Client: The target is a bacterial HTH arsR-type domain-containing protein: MEKIYIDTAKILKAISDPKRLKIVDMLSCREQCACKLQKAFAITQPTLSHDMKVLVESGLIIDRRDGKNIFYSLNPEALKEFHTIMGEIFKNKLHCVCDGHGSHEKKAAGQP

The starting antibody Fv, numbered sequentially along each chain, is: VH: QVQLQESGPGLVAPSQSLSITCTVSGFDLADFKVNWVRQPPGKGLEWLGMISLSGRTYYNSALKSRLSISKDNSKSQVFLKMNSLHTDDTARYYCARQFLYDIDYWGQGTTVTVSS VL: DIVLTQSPASLSASVGETVTITCRASGNVYDNLAWYQQKQGKSPQLLVYYADYLQDGVPSRFSGSGSGTQYSLKINSLQPDDFGSYYCQHTRNNVTTFGGGTKLEIK

Structure prediction before any mutation:
């Protein structure tokens, strides 16, 4: 299995859950504290902590601790990298990966 | 083909500053992260820092006060500066490309010796 | 920050033997664990990513395993070309951590 598919699938799995996807959307506007996210979803700290660890380890979200508070923000670098890969996979091509002959060679991610 | 090549001073005196240039080819610095990693003789790899696609920098917390990473996308160059050198900073210094999680291409490294 | 602890620090083995190198993380890394090989005098090369996926071109006698905080690299049927140093790696919040390394010497 080519590495690009493994890495992309990991990111997709992290946001395939509706709650985690909504969290990502909420963070697109600004950094949010864990307390606000708990309130928005009416969930416990352990439940939120699990969801946020999944998102942080996917690279989509950055966490930082400030005293007793934890803050989360989007990682714009990971989003740019992800969009680049998805653009390559969804690009309308003359040749596809399944053709075997004349197939479009997937380049290292991030090539223009 | 993807290549990274480090160029540094070789020998530097203690208390002075180190400057290393990483020249890249085969990819655009606007699309990839570049890491700096060093390896003292006979020892393991130590991550120094990374400059992201957008130019944001991240550093090893133990060394942050002495490090500065920058780049010039138009010249395909990434720069490492380390201040207040000690003999313990003697190492081979690598620049290495990253996309997403993992480092896929490494330069050959350049040896820097810190000695009076 | 996550701390990665490798063991053993060094290891000697004969050609044909099977060896296992371990990497323990200070917290759950959710399989975001890579392995690198560094042959004497060379730059590191990626072997394994996402805990158990082999990089293209890596012989199938290499395998990664583990979950949570405990990960391993296994080398079956050791060859002379396998000696060198091995490092585990994790990245979180744009900060990269390497393990201390394992030096593998062939008897």
């Amino acid at each position: 299995m080519e590495k690009i598919y493994i890495d992309t699938a990991k990111i997709l799995k992290a946001i395939s859950d509706p709650k985690r996807l909504k969290i990502v959307d909420m963070l697109s506007c600004r950094e949010q504290c864990a307390c606000k996210l708990q309130k928005a979803f009416a969930i416990t700290q352990p439940t939120l902590s699990h969801d946020m660890k999944v998102l942080v380890e996917s690279g989509l979200i950055i966490d930082r601790r400030d005293g007793k508070n934890i803050f989360y923000s989007l990682n714009p670098e990971a989003l740019k990298e992800f969009h680049t890969i998805m653009g390559e996979i969804f690009k309308n091509k003359l040749h596809c990966v399944c053709d075997g002959h004349g197939s479009h060679e997937k380049k290292a991610a991030g090539q223009p | 083909q993807v290549q990274l090549q480090e160029s540094g001073p070789g020998l530097v005196a203690p208390s002075q500053s180190l400057s290393i240039t990483c020249t890249v080819s085969g990819f655009d610095l606007a699309d990839f992260k570049v890491n700096w990693v060093r390896q003292p003789p006979g020892k393991g790899l130590e991550w120094l820092g990374m400059i992201s696609l957008s130019g944001r920098t991240y550093y090893n917390s133990a060394l942050k006060s002495r490090l500065s990473i920058s780049k010039d996308n138009s010249k395909s160059q990434v720069f490492l500066k380390m201040n207040s050198l000690h003999t313990d900073d003697t190492a081979r210094y690598y620049c290495a490309r990253q996309f997403l999680y993992d480092i896929d291409y490494w330069g050959q490294g350049t040896t820097v010796t810190v000695s009076s | 920050d996550i701390v990665l602890t490798q063991s053993p620090a060094s290891l000697s083995a004969s050609v044909g033997e099977t060896v296992t190198i371990t990497c323990r993380a200070s917290g759950n890394v959710y399989d975001n664990l890579a392995w690198y090989q560094q042959k004497q005098g060379k730059s590191p090369q990626l072997l394994v990513y996402y805990a158990d996926y082999l990089q293209d071109g890596v012989p199938s006698r290499f395998s990664g395993s583990g979950s949570g905080t405990q990960y391993s690299l296994k080398i079956n049927s050791l060859q002379p070309d396998d000696f060198g140093s091995y490092y585990c790696q994790h990245t979180r919040n744009n900060v990269t951590t390497f393990g201390g390394g394992t030096k593998l010497e062939i008897k």

Consultant: Every structure and binding effect discussed here is computed, not measured.

Client: The first round is heavy K33R, in CDR-H1. The lysine forms a salt bridge with target E81. What happens?

Consultant: Predicted affinity is higher, so this becomes the working design. Arginine keeps the bridge and also packs against E81, probably helped by its broad, flat tip.

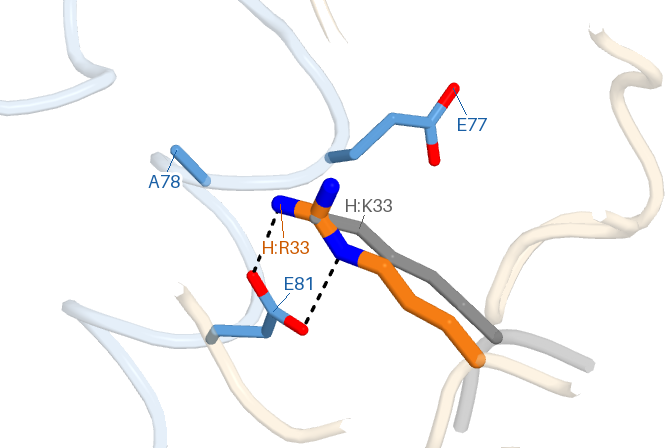
Heavy K33R near target E81, with the old side chain gray, the new one orange and target residues blue. Dashes in these pictures mark polar contacts in a single prediction; the text goes by what most predictions agree on, which may be fewer bonds.

Client: Next come heavy Y58F in CDR-H2, and L100F and Y101L in CDR-H3. Y58 hydrogen-bonds to target E77, L100 touches I11 and E81, and Y101 lies against D7, K10 and S58, bonding to the S58 backbone.

Consultant: Predicted binding is weaker. Heavy F100 adds target D7 and F82, but F58 and L101 largely lose contact. The missing tyrosine hydroxyls may outweigh that extra packing.

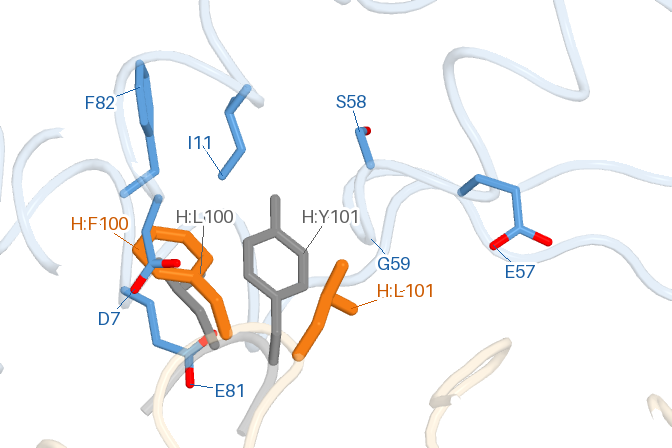
Heavy L100F and Y101L with target D7, I11, S58, E81 and F82.

Client: What about light Y49L? This framework tyrosine rests on target K3 and I6 and hydrogen-bonds to the K3 backbone.

Consultant: It is predicted to destabilize the complex. Leucine touches both residues but offers no polar group to replace the bond, a likely cost.

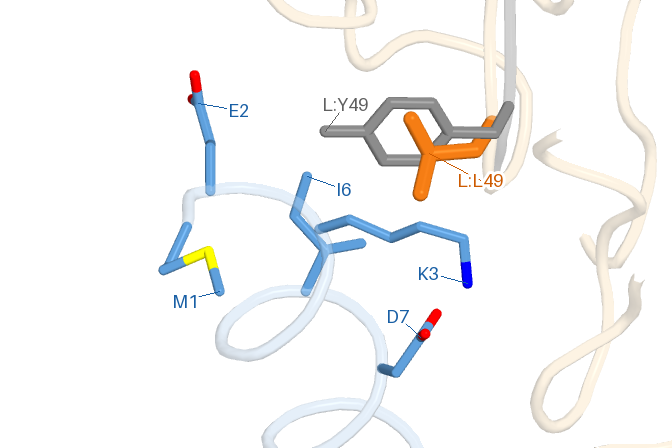
Light Y49L beside target K3 and I6.

Client: And light Y49N, replacing that same tyrosine against target K3 and I6?

Consultant: Predicted affinity is lower. Asparagine hydrogen-bonds to target D7 but leaves K3 and I6, so polarity alone seems insufficient.

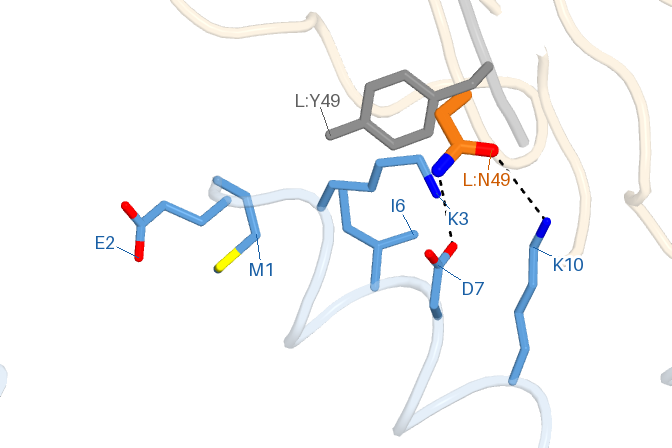
Light Y49N near target K3, I6 and D7.

Client: Take heavy A30V and Y101K with light Y30N. Heavy A30 grazes target K80, heavy Y101 contacts D7, K10 and S58, and light Y30, in CDR-L1, covers K53, V54 and E57.

Consultant: This is expected to be a much weaker binder, with no reliable placement on the target. Losing both aromatic surfaces could explain it, though no mutation is isolated.

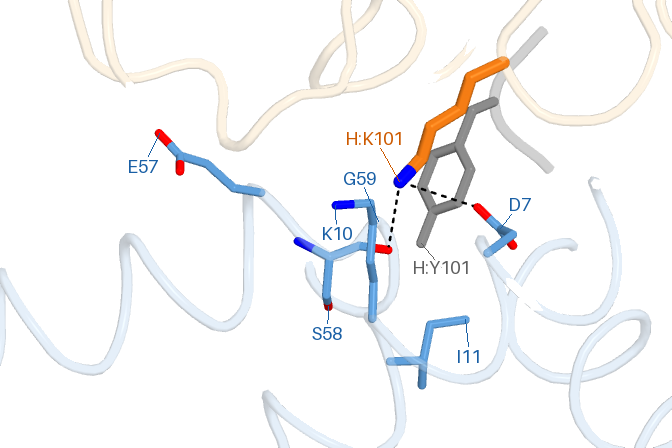
Heavy Y101K with target D7, K10 and S58.

Client: How about light N93G, in CDR-L3? The asparagine touches target I62 and hydrogen-bonds to D63's side chain and backbone.

Consultant: Predicted binding weakens. Glycine loses those bonds, and light H90 and R92 give up contacts with target E57 and V56, respectively. The amide probably steadies this loop against the target's strand.

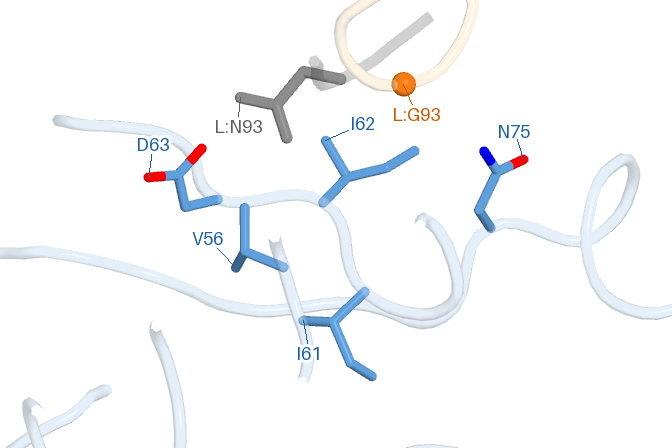
Light N93G near target I62 and D63.

Client: Heavy D102 forms a salt bridge with target K3 but sits near the like-charged D7. What does D102Y do?

Consultant: It lowers predicted affinity. Tyrosine hardly reaches either residue, suggesting that the bridge is worth more than relief from the repulsion.

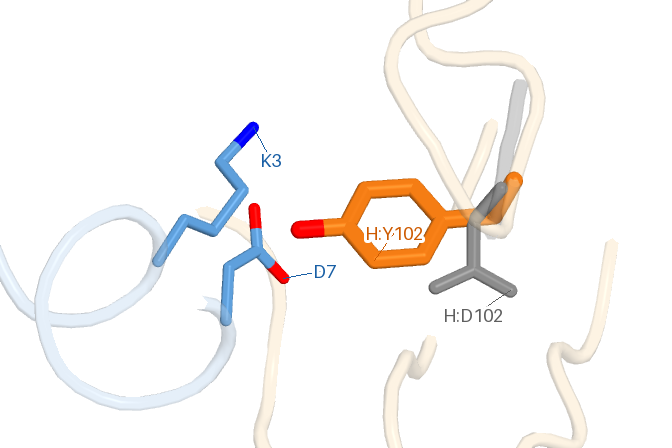
Heavy D102Y beside target K3 and D7.

Client: Now heavy R33I with light V29I and Y53I. R33 pairs with target E81, V29 skims K10 and E57, and Y53, in CDR-L2, leans on I6.

Consultant: The combination is predicted to destabilize the complex greatly, leaving its arrangement uncertain. Isoleucine cannot pair with target E81, a plausible cause, although the light mutations may contribute.

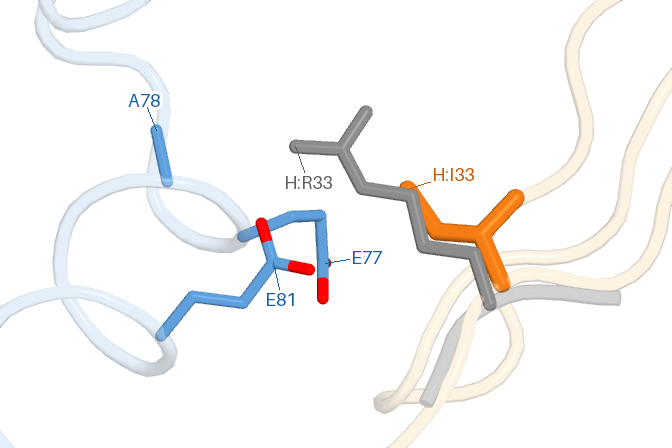
Heavy R33I near target E77, A78 and E81.

Client: Consider heavy R33N, F99I and L100Y. All the original residues contact target E81; F99 also touches I4 and I85, and L100 touches I11.

Consultant: Predicted affinity is far lower, and no dependable binding geometry emerges. Removing the positive charge while reshaping CDR-H3 may disrupt the fit around target E81.

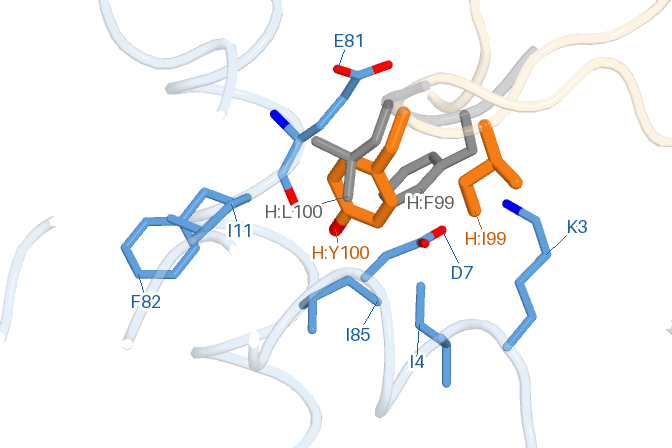
Heavy L100Y and F99I, overlaid on the earlier design's pose, with target I11, E81 and I85.

Client: What of heavy F99Y with light Y49P and N93D? F99 meets target I4, E81 and I85, Y49 meets K3 and I6, and N93 bonds to D63.

Consultant: Predicted binding is much weaker, with no trustworthy structure to inspect. Proline could distort the framework and aspartate could repel target D63, but both explanations are inferences.

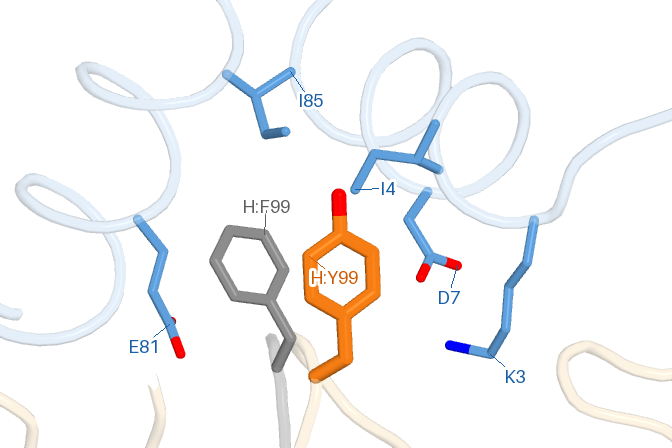
Heavy F99Y, overlaid on the earlier design's pose, near target I4, E81 and I85.

Client: Then heavy F99L and Y101R, with light Y53I? F99 touches target I4, E81 and I85, Y101 spans D7, K10 and S58, and Y53 touches I6.

Consultant: Expect a weaker binder. Heavy L99 retains target E81 and I85, and light I53 retains I6. Heavy R101 bonds to the target backbone at E57 and S58 but loses the ring's packing, perhaps the main cost.

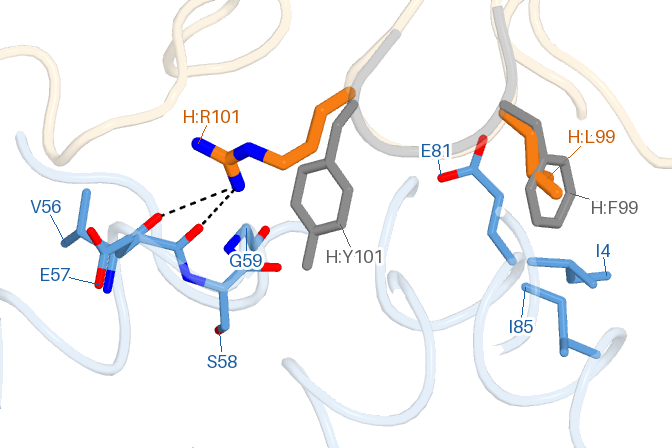
Heavy Y101R and F99L with target E57, S58, E81 and I85.

Client: How do heavy Y101V and D102I fare with light Y49P? Y101 bonds to target S58, while D102 and Y49 both hold K3.

Consultant: Predicted affinity drops sharply. Heavy V101 scarcely reaches the target, heavy I102 touches K3 without a salt bridge, and light P49 keeps only I6. Stripping these polar links together probably explains the decline.

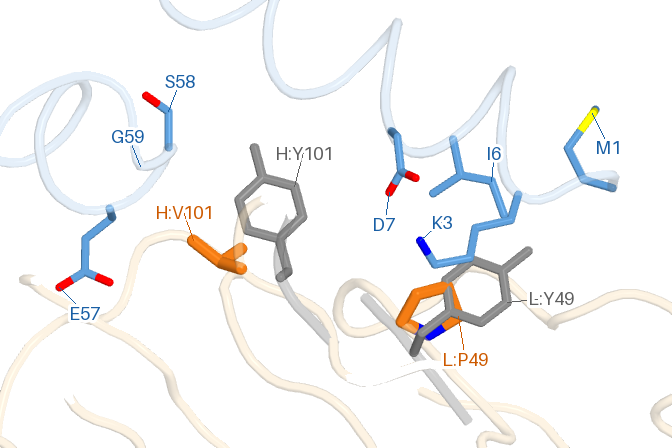
Heavy Y101V and light Y49P with target K3, I6 and S58.

Client: Next are light V29I, Y49R and Y50H. V29 skims target K10 and E57, Y49 holds K3 and I6, and Y50, in CDR-L2, lies on I6 and K10.

Consultant: Together they are predicted to stabilize the complex, and all carry into the working design. Light I29 packs on target E57, while light H50 keeps the tyrosine's contacts and hydrogen-bonds to D7. Light R49 touches target K3 despite their like charges, and heavy F99 gains a backbone bond to K3. These gains may offset losing Y49's bond, but no mutation earns individual credit.

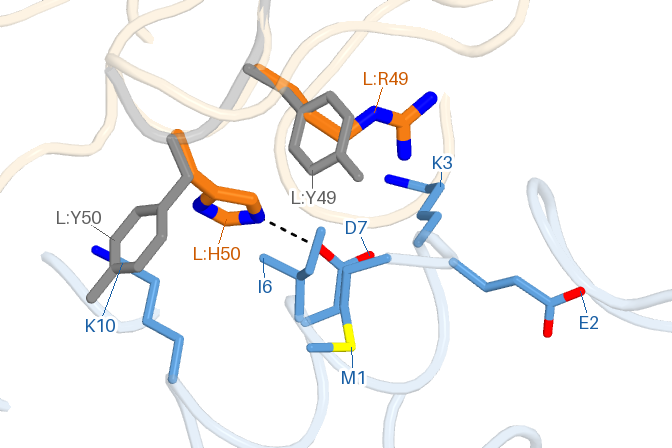
Light Y49R and Y50H with target K3, I6, D7 and K10.

Client: What about heavy L53G and R56G, in CDR-H2, plus F99L? L53 rests on target K80 and E81, R56 brushes E77, and F99 contacts K3, E81 and I85.

Consultant: Predicted binding is stronger, making this the working design. The glycines make little contact, and heavy L99 keeps target K3 and E81 but loses I85. The contacts do not explain the improvement.

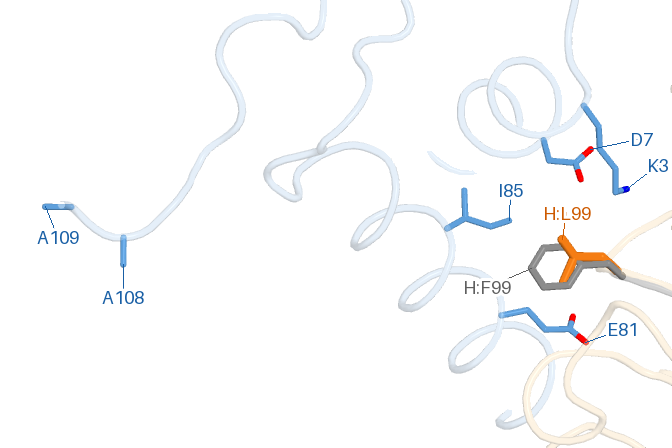
Heavy F99L near target K3, E81 and I85.

Client: Heavy S54 hydrogen-bonds to target E77. What does S54T change?

Consultant: Predicted affinity is essentially unchanged, so serine stays. Threonine preserves the bond and adds packing against target K80, apparently worth little.

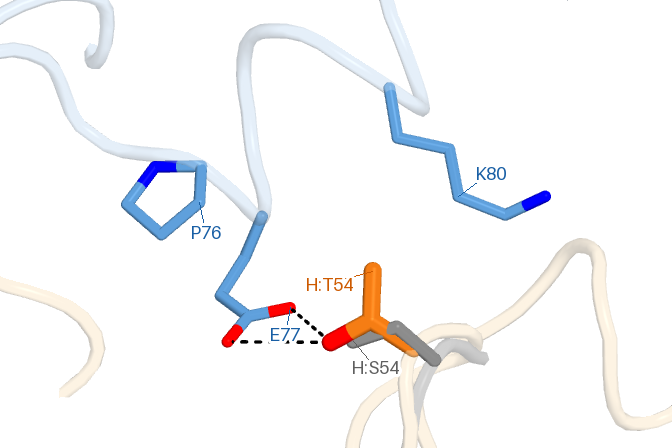
Heavy S54T beside target E77 and K80.

Client: And heavy S52N with light Y30E and N93L? S52 bonds to target E77, Y30 bonds to K10 and H50 and covers K53, V54 and E57, and N93 bonds to D63.

Consultant: This is expected to be a far weaker binder, and its position is unresolved. Glutamate may repel target E57, and leucine's side chain cannot hydrogen-bond to D63, though the effects are inseparable.

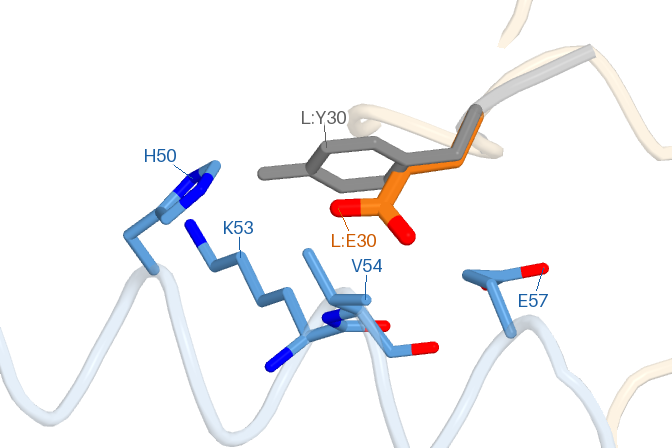
Light Y30E, overlaid on the earlier design's pose, with target H50, K53, V54 and E57.

Client: Which design comes out best overall?

Consultant: The one with heavy K33R, L53G, R56G and F99L, and light V29I, Y49R and Y50H. Its predicted binding is much stronger than the starting design's, with a confidently modelled interface: VH: QVQLQESGPGLVAPSQSLSITCTVSGFDLADFRVNWVRQPPGKGLEWLGMISGSGGTYYNSALKSRLSISKDNSKSQVFLKMNSLHTDDTARYYCARQLLYDIDYWGQGTTVTVSS VL: DIVLTQSPASLSASVGETVTITCRASGNIYDNLAWYQQKQGKSPQLLVRHADYLQDGVPSRFSGSGSGTQYSLKINSLQPDDFGSYYCQHTRNNVTTFGGGTKLEIK

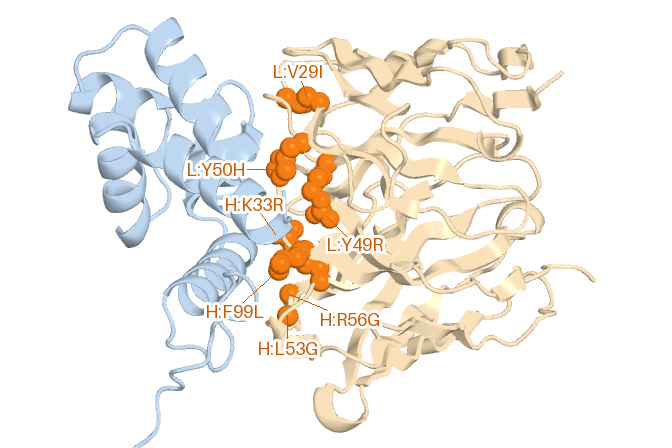
The final complex, with the target pale blue, the binder pale orange and side chains that differ from the start as orange spheres.

Client: So what does this target want from a binder?

Consultant: The predictions favor complementary charges and hydrogen bonds supported by packing. Single mutations give the clearest evidence: arginine at heavy 33 for target E81, aspartate at heavy 102 for K3, and asparagine at light 93 for D63. Heavy 54 accepts either serine or threonine beside target E77.

Less directly, they favor tyrosines at heavy 58, heavy 101 and light 30, facing target E77, S58 and E57 respectively, and leucine at heavy 100 against I11 and E81. Light H90 and R92 add polar contacts with target E57. Light I29, R49 and H50 are supported only as a set, as are heavy G53, G56 and L99.

The predictions advise against leucine or asparagine at light 49, removing the charge partners of target E81 and K3, and replacing several polar anchors at once.